Client: My target is a DUF4440 domain-containing protein from Actinomycetes, possibly just one domain of it.

Target sequence: MSEIPHPEIAALLSGLADAWNAGDATAYAALFTEDADYITFDGTHTRGRAAIESTHRRLFDGPLKGSTMAGVGNVTVKPLTDGAVLVIASGGTAVDGLHRPSTVSFTAVRTPGGWRFASFQNTRVAS

Starting minibinder, 63 residues: LEGLSPDERYEVKLRAILRRRARRYVKEQLRARGEDPDGPAESRAEVKRQTEYWLPLQLRELQ

Predicted structure:
């Protein structure tokens, strides 16, 4: 299946970067469903919007204050069903000018309050 | 650093950056409580312990 541009998914992705860059853990976590699964490159699994918010609040108010996210690139949106898509992209955060490429995947679903991410997984790109 | 792969060199640099940021943050927290993070041995040890607490948490989000 071909990649399909999707304006609601683009808004979610830009919102994620905007929330990170603002250090706004509440806005960051609000882009996820209440029961979302958030998995980092080392396999650590954060379950649920509340835990995503708590984890990021600690970091944004703490030692990652002022870190940035450049947003994602090379975005592929693959419809799974009406109201659910898979998103594959190149990830990018930066701290003090250091950036490493990653491949990220999301699932996103339509909810009564709009589209939200149901999952996130980050995989480090080895060179 | 010689003999390290590009991935290993990146890891060394990232860890150094994140350790410096964590140490700065921890020292700021101690000072906000009226403590001297560079003075007593107990305070210096606490900075070290808390810096190492934050390091993996930061790494998870940046790799």
């Amino acid at each position: 299946m071909s990649e399909i541009p999707h304006p609601e998914i683009a808004a979610l992705l830009s919102g994620l970067a905007d929330a990170w860059n603002a250090g706004d853990a509440t806005a960051y976590a609000a882009l996820f469903t209440e029961d979302a699964d958030y998995i980092t490159f080392d396999g650590t699994h954060t379950r649920g919007r509340a835990a995503i918010e708590s984890t990021h609040r600690r970091l944004f108010d703490g030692p990652l204050k002022g870190s940035t996210m450049a947003g994602v690139g090379n975005v592929t949106v693959k419809p799974l069903t009406d109201g659910a898509v898979l998103v594959i992209a190149s990830g990018g955060t930066a701290v003090d000018g250091l950036h490493r490429p990653s491949t990220v995947s999301f699932t996103a679903v339509r909810t009564p309050g709009g589209w939200r991410f149901a999952s996130f997984q980050n995989t480090r790109v080895a060179s | 650093l010689e003999g390290l792969s590009p991935d290993e060199r990146y890891e060394v640099k990232l860890r150094a950056i994140l350790r410096r940021r964590a140490r700065r943050y921890v020292k700021e927290q101690l000072r906000a409580r009226g403590e001297d993070p560079d003075g007593p041995a107990e305070s210096r040890a606490e900075v070290k312990r808390q810096t190492e607490y934050w390091l993996p948490l930061q790494l998870r989000e940046l790799q």

Where does the binder sit?

Consultant: Its first helix lies along target loops around Pro63 and from Val95 to Arg100. Its second helix and tail reach a surface of strands, loops and helices that includes target Thr40, Asp42 and Leu59. All structures and binding outcomes here are computer predictions, with nothing measured.

Client: The first round makes Arg21→Met, Leu57→Phe and Arg60→Lys in the binder. The arginines form salt bridges with target Asp96 and Asp42, respectively, while the leucine only grazes the target. What happens?

Consultant: Predicted binding is weaker, and the binder cannot be placed reliably. Losing the arginines' polar contacts may be responsible, but the substitutions cannot be judged separately.

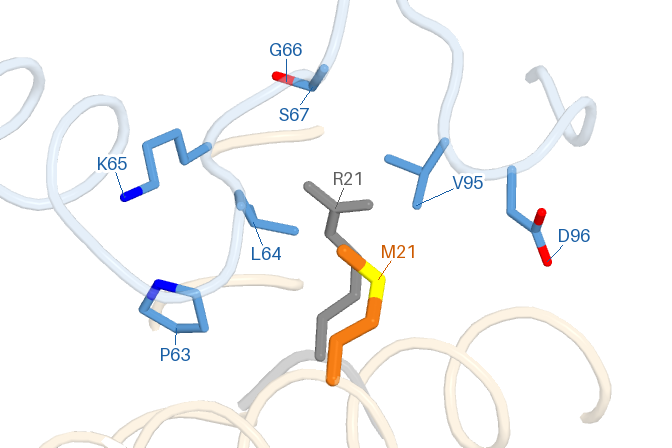
Binder Arg21→Met near target Pro63, Lys65 and Asp96, with the old side chain gray, the new one orange and target residues blue. Dashes in these pictures mark polar contacts in a single prediction; the description keeps to bonds found in a majority of the models.

Client: What about Tyr53→Trp, Gln58→Arg and Arg60→Ser? The tyrosine brushes target Arg58, the glutamine rests on target Pro63 and Leu64, and the arginine engages target Thr40, Asp42 and Thr44.

Consultant: This comes out behind the start in the prediction, without a dependable structure. Serine is short and neutral, so it probably cannot replace arginine's reach or charge.

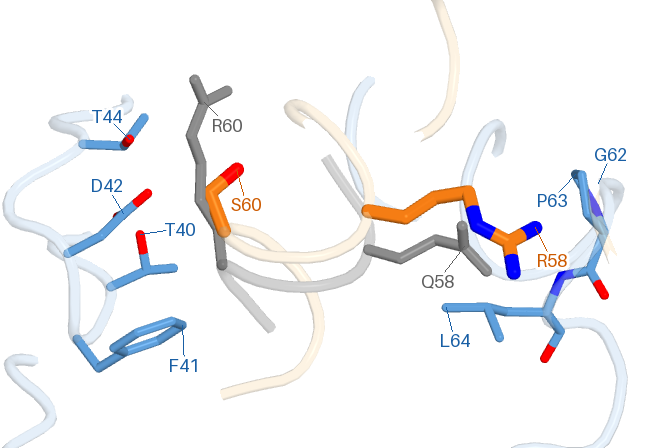
Binder Arg60→Ser and Gln58→Arg near target Asp42, Thr44, Pro63 and Leu64.

Client: And Lys13→Phe with Tyr25→Ser? The lysine hardly meets target Leu98, and the tyrosine lies against target Gly62 and Pro63.

Consultant: Predicted binding weakens, so the start remains the working design. The new arrangement is uncertain, though serine would plausibly give up the packing that an aromatic ring offers proline.

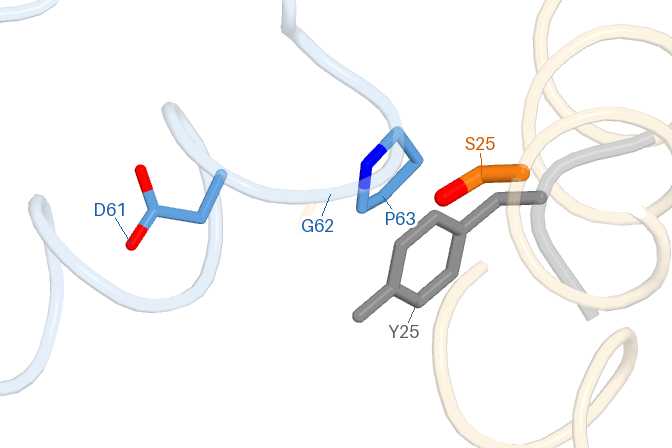
Binder Tyr25→Ser near target Gly62 and Pro63.

Client: Next come Gln58→Met and Glu61→Tyr. The glutamine touches target Pro63 and Leu64. The glutamate sits against target Trp20 and His56, hydrogen-bonding to that histidine and target Tyr38.

Consultant: The pair comes out ahead in the prediction and enters the working design. Binder Met58 keeps the same neighbors, while Tyr61 contacts target Tyr38, Thr40, Thr55, His56 and Leu59 and hydrogen-bonds to target Thr46. Methionine may suit its nonpolar patch better, and tyrosine offers a broad ring with a polar tip. Either could drive the gain.

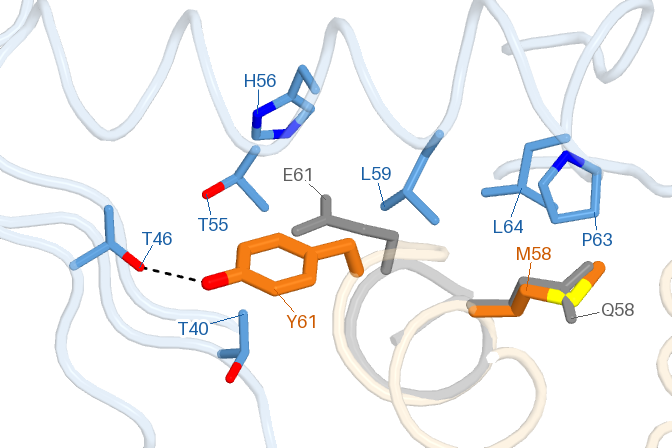
Binder Glu61→Tyr and Gln58→Met near target Thr46, His56, Leu59 and Pro63.

Client: How do Leu18→Phe, Arg21→Glu and Arg60→Asp fare? The leucine touches target Val95, and the arginines pair with target Asp96 and Asp42.

Consultant: They fall far behind the working design in the prediction, leaving no trustworthy placement. Both charge reversals would put acids beside target acids, so repulsion is a likely cause.

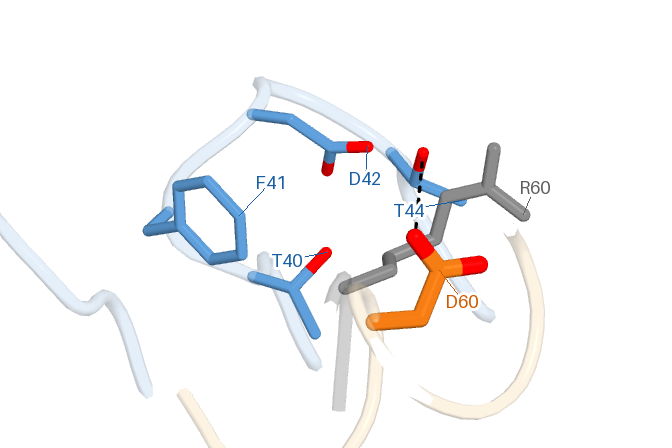
Binder Arg60→Asp near target Thr40, Asp42 and Thr44.

Client: And Ile17→Trp, Leu18→Trp and Arg21→Asn? The old residues together cover target Val95, Asp96 and Leu98, and the arginine also hydrogen-bonds to the target backbone at Pro63 and Lys65.

Consultant: Predicted binding is much weaker, and the geometry is unresolved. Adjacent tryptophans may crowd the loop, while asparagine may be too short to reach that backbone.

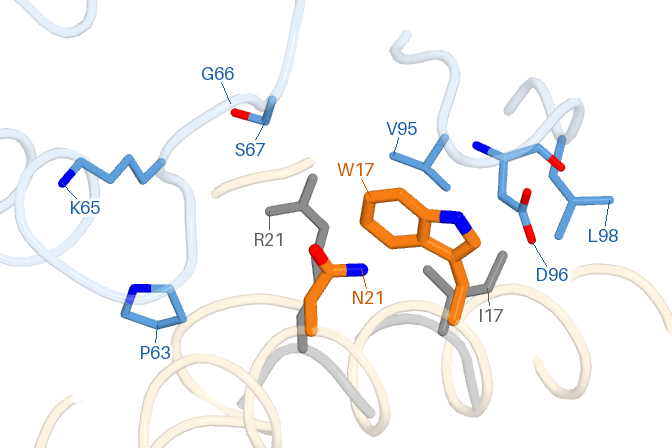
Binder Arg21→Asn and Ile17→Trp near target Lys65, Val95, Asp96 and Leu98.

Client: Now take Glu42→Ile, Gln50→Leu and Gln63→Arg. Only binder Gln63 has steady contacts. In the working design it hydrogen-bonds to target Tyr28, Tyr38 and Thr93 and lies against target Met69 and Phe120.

Consultant: Predicted binding is stronger, and all three are kept. Binder Arg63 touches target Phe120 and pairs backbone to backbone with target Gly92 and Thr93. Elsewhere, binder Glu28 gains a salt bridge to target Lys65. Backbone bonds do not require arginine, so the reason is unclear, and the other substitutions may contribute through the binder's fold.

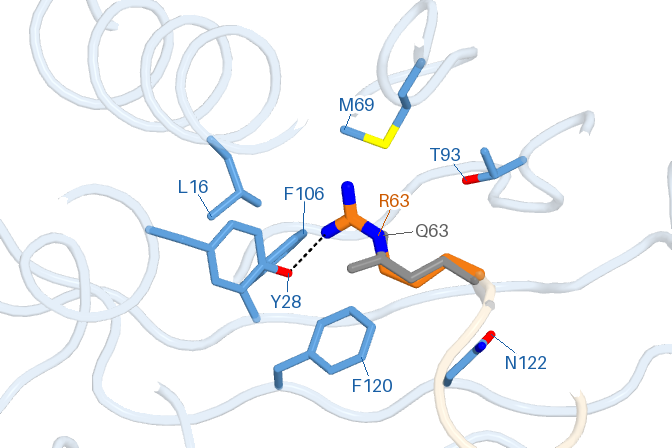
Binder Gln63→Arg near target Tyr28, Met69, Thr93 and Phe120.

Client: What of Val12→Ala, Arg21→Lys and Val26→Ile? Neither valine has a lasting target contact. The arginine bonds to target Asp96 and the backbone of target Pro63 and Lys65.

Consultant: This round comes out behind in the prediction. Binder Lys21 touches target Pro63 and keeps the bond to target Lys65, but lacks the salt bridge. That loss could matter, or the valine substitutions could disturb the binder's own packing.

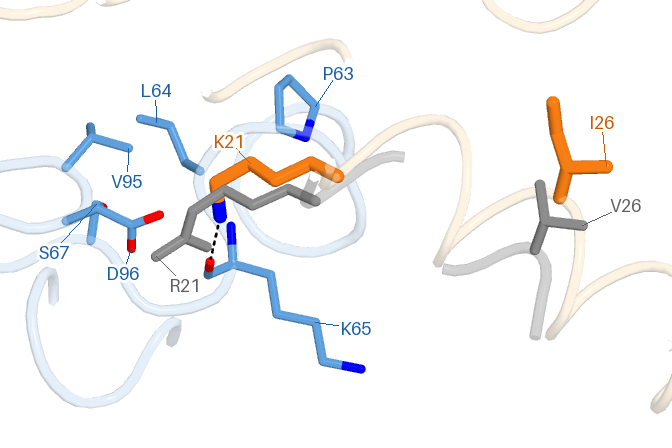
Binder Arg21→Lys and Val26→Ile, shown with target Pro63, Lys65 and Asp96.

Client: Suppose Arg21→Lys, starting from those same contacts, comes with Glu52→Lys and Pro56→Arg, at positions with no steady target partner?

Consultant: That set comes out ahead in the prediction and becomes the working design. Binder Lys21 again bonds to the target Lys65 backbone without the salt bridge, which suggests the valine substitutions hurt the previous round. Binder Arg60 gains a backbone hydrogen bond to target Thr40. Replacing proline may steady the second helix, though its effect is not isolated.

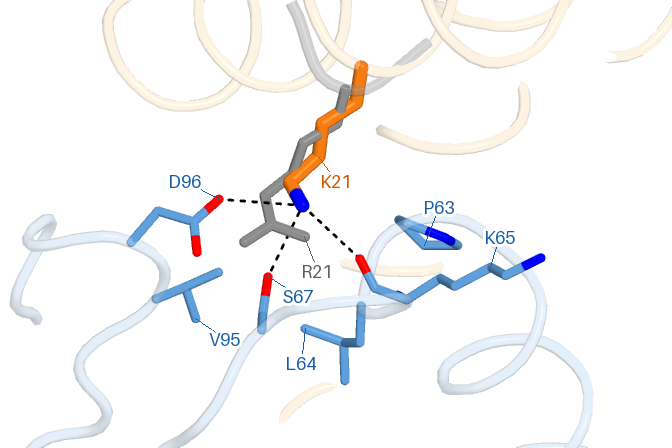
Binder Arg21→Lys near target Pro63, Lys65 and Asp96.

Client: How about Lys13→Glu and Arg31→Lys? The lysine now leans on target Leu98, and the arginine makes no regular contact.

Consultant: Predicted binding is about the same, so the working design stands. Binder Glu13 still touches target Leu98, suggesting that this contact depends little on charge.

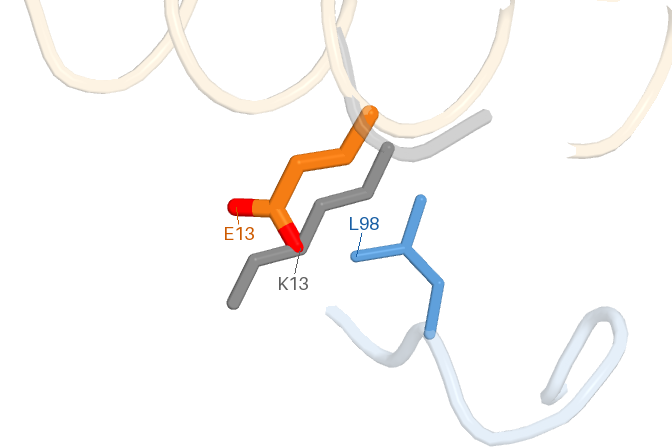
Binder Lys13→Glu beside target Leu98.

Client: Then Lys13→Trp, Trp54→Ile and Arg63→Ile? The lysine meets target Leu98, the tryptophan covers target Gly62 and Pro63, and the arginine currently touches target Trp20, Phe120 and Asn122.

Consultant: The prediction puts this far behind. Binder Trp13 keeps its neighbor, and Ile63 nestles among target Trp20, Thr93, Val104 and Phe120. However, binder Ile54 loses target Gly62, and binder Tyr10 stops packing against target Leu98 and Arg100. Reduced aromatic coverage of the loops may outweigh the tail's new nonpolar contacts.

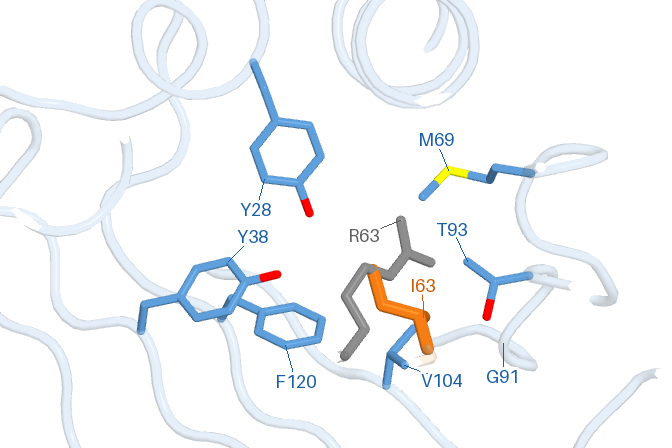
Binder Arg63→Ile near target Thr93, Val104 and Phe120.

Client: And Lys13→Glu with Pro40→Glu? The lysine rests on target Leu98, while the proline sits in a binder loop without a stable target contact.

Consultant: The prediction is essentially level, and neither is adopted. The contact with target Leu98 survives, again suggesting that either charge is tolerated there.

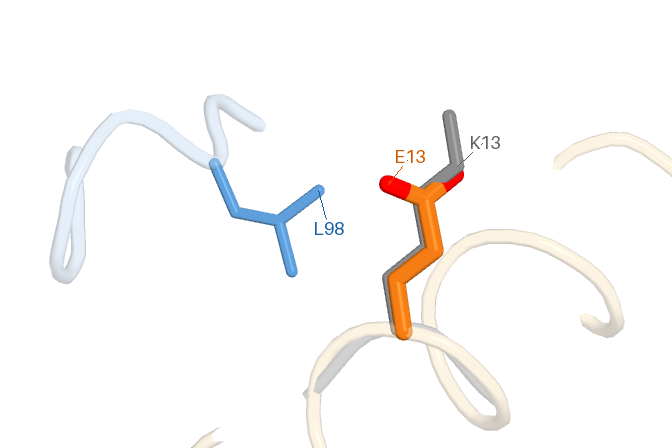
Binder Lys13→Glu next to target Leu98.

Client: What follows from Glu2→Ser, Leu18→Ala and Arg31→Lys? Only the leucine consistently touches the target, now at Pro63.

Consultant: Stronger predicted binding, so these join the working design. Binder Ala18 has no steady contact, but binder Pro6, Tyr10 and Leu57 pick up target Ser127, His99 and Leu59, respectively. A small, helix-friendly alanine may let the binder settle differently, although other contacts vanish and the explanation stays open.

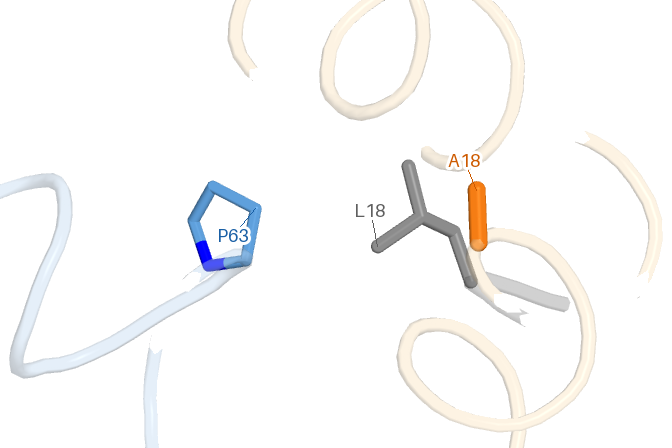
Binder Leu18→Ala near target Pro63.

Client: Consider Asp7→Tyr, Leu14→Tyr and Tyr61→Trp. The aspartate forms a salt bridge with target Arg124, the leucine meets target Leu98, and the tyrosine fits against target Thr40, Thr55 and Leu59.

Consultant: Predicted binding is far weaker, with no reliable complex to inspect. Every side chain grows and a charge pair is removed, so crowding and lost attraction are both plausible.

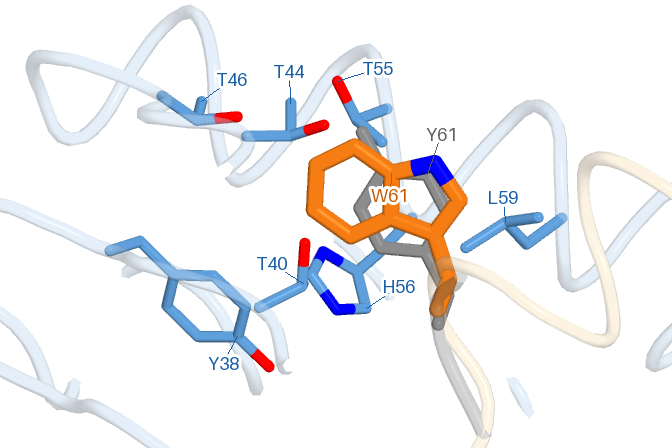
Binder Tyr61→Trp near target Thr40, Thr55 and Leu59.

Client: What about Tyr61→Gln and Arg63→Gln? The tyrosine has those same neighbors. The arginine now hydrogen-bonds to target Tyr28 and contacts target Met69, Gly92, Thr93, Phe120 and Asn122.

Consultant: They come out far behind in the prediction. Binder Gln61 retains only target Leu59, while binder Gln63 keeps target Tyr28, Thr93 and Phe120. The smaller side chains probably leave this part of the site underfilled.

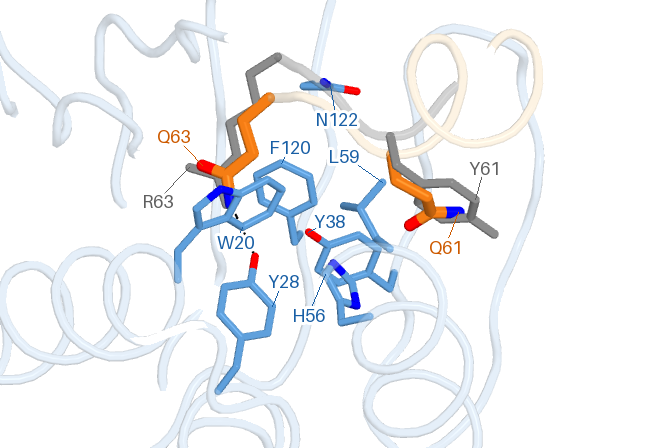
Binder Arg63→Gln and Tyr61→Gln near target Tyr28, Leu59 and Phe120.

Client: And Leu14→Asp, Arg60→Lys and Leu62→Tyr? The leucines lie against target Leu98 and Leu64, respectively, and the arginine bonds to target Phe41, Asp42 and Thr44.

Consultant: Predicted binding drops sharply, and no clear placement emerges. Aspartate would put a charge against a nonpolar patch, lysine may not reproduce arginine's hydrogen bonding, and tyrosine may be too bulky.

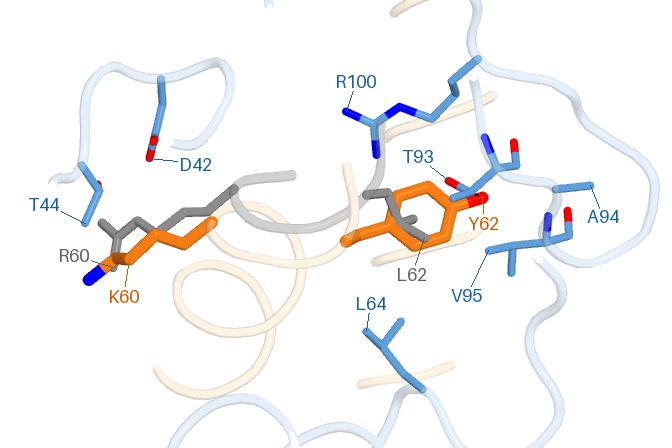
Binder Leu62→Tyr and Arg60→Lys near target Asp42, Thr44 and Leu64.

Client: How do Asp7→Thr, Tyr10→Ser and Leu62→Phe do? The aspartate pairs with target Arg124, and the tyrosine spans target Leu98, His99 and Arg100. The leucine touches target Leu64, its backbone bonding to target Arg100.

Consultant: They land far behind in the prediction, and the binder shifts. Binder Thr7 loses steady contact, and Ser10 only hydrogen-bonds to target Arg100. Binder Phe62 reaches more neighbors, including target Val95 and Leu98, but apparently cannot offset those losses and may itself cause the shift.

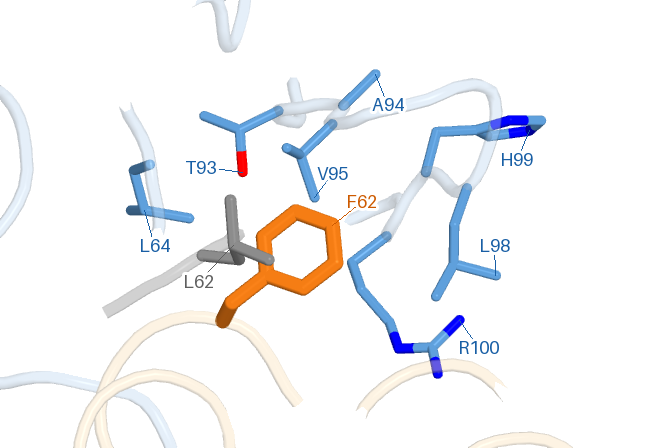
Binder Leu62→Phe near target Leu64, Val95, Leu98 and Arg100.

Client: What about Lys13→Trp, Lys21→Leu and Leu62→Val? In that order, the old residues contact target Leu98, target Pro63 and Lys65, and target Leu64 and Arg100.

Consultant: Predicted binding is much weaker, and the new contacts cannot be read with confidence. Leucine cannot supply lysine's side-chain hydrogen bond, and valine may fall short of target Leu64. The bulky tryptophan could also interfere.

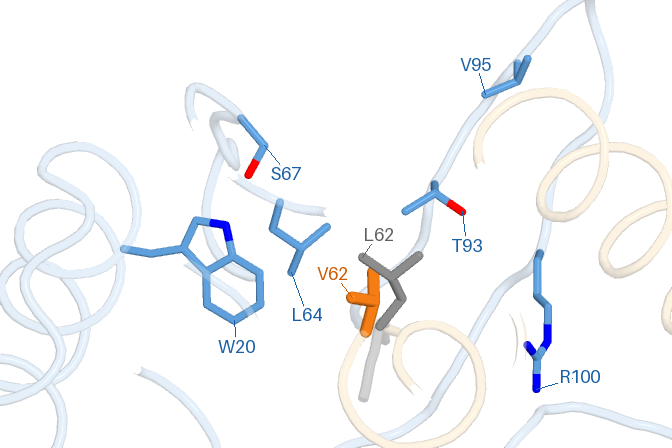
Binder Leu62→Val near target Leu64, Thr93 and Arg100.

Client: Which design is best overall?

Consultant: The working design that carries Glu2→Ser, Leu18→Ala, Arg21→Lys, Arg31→Lys, Glu42→Ile, Gln50→Leu, Glu52→Lys, Pro56→Arg, Gln58→Met, Glu61→Tyr and Gln63→Arg. It comes out far ahead of the start in the prediction, with a confidently modelled interface.

Its sequence: LSGLSPDERYEVKLRAIARRKARRYVKEQLKARGEDPDGPAISRAEVKRLTKYWLRLMLRYLR

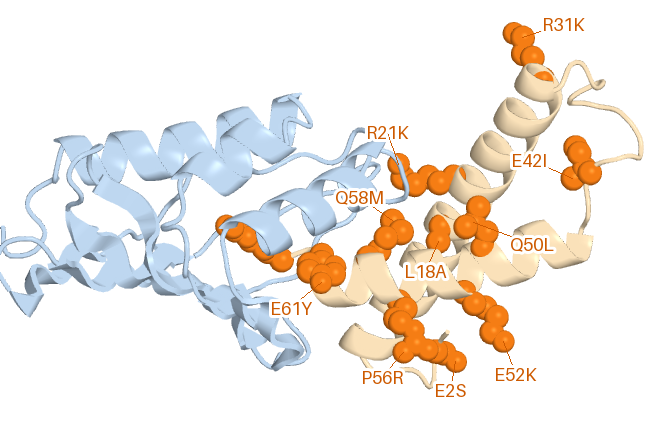
The whole final complex, with the target pale blue, the binder pale orange and side chains that differ from the start as orange spheres.

Client: So what does this target want from a binder?

Consultant: The predictions favor a closely fitted end to the second helix and tail. Binder Met58 and Leu62 supply aliphatic packing around target Leu64, and binder Arg60 offers charge and hydrogen bonding to target Asp42 and Thr44. Binder Tyr61 lays a ring against target Thr40, Thr55 and Leu59, while the long binder Arg63 reaches target Tyr28 and Phe120.

Elsewhere, they favor an acid at binder position 7 facing target Arg124, aromatic rings at binder 10 and 54 over the loops, and aliphatic residues at binder 14 and 17 by target Leu98. Binder position 21 suits lysine or arginine reaching the target Lys65 backbone, binder 18 can be small, and binder 13 accepts either charge.

They disfavor acids facing target Asp42 or Asp96, replacing binder Arg60 or Leu62, shrinking the contacting aromatics, and adding bulky rings along the first helix. Because the substitutions always come in groups, each preference for a single position remains an inference.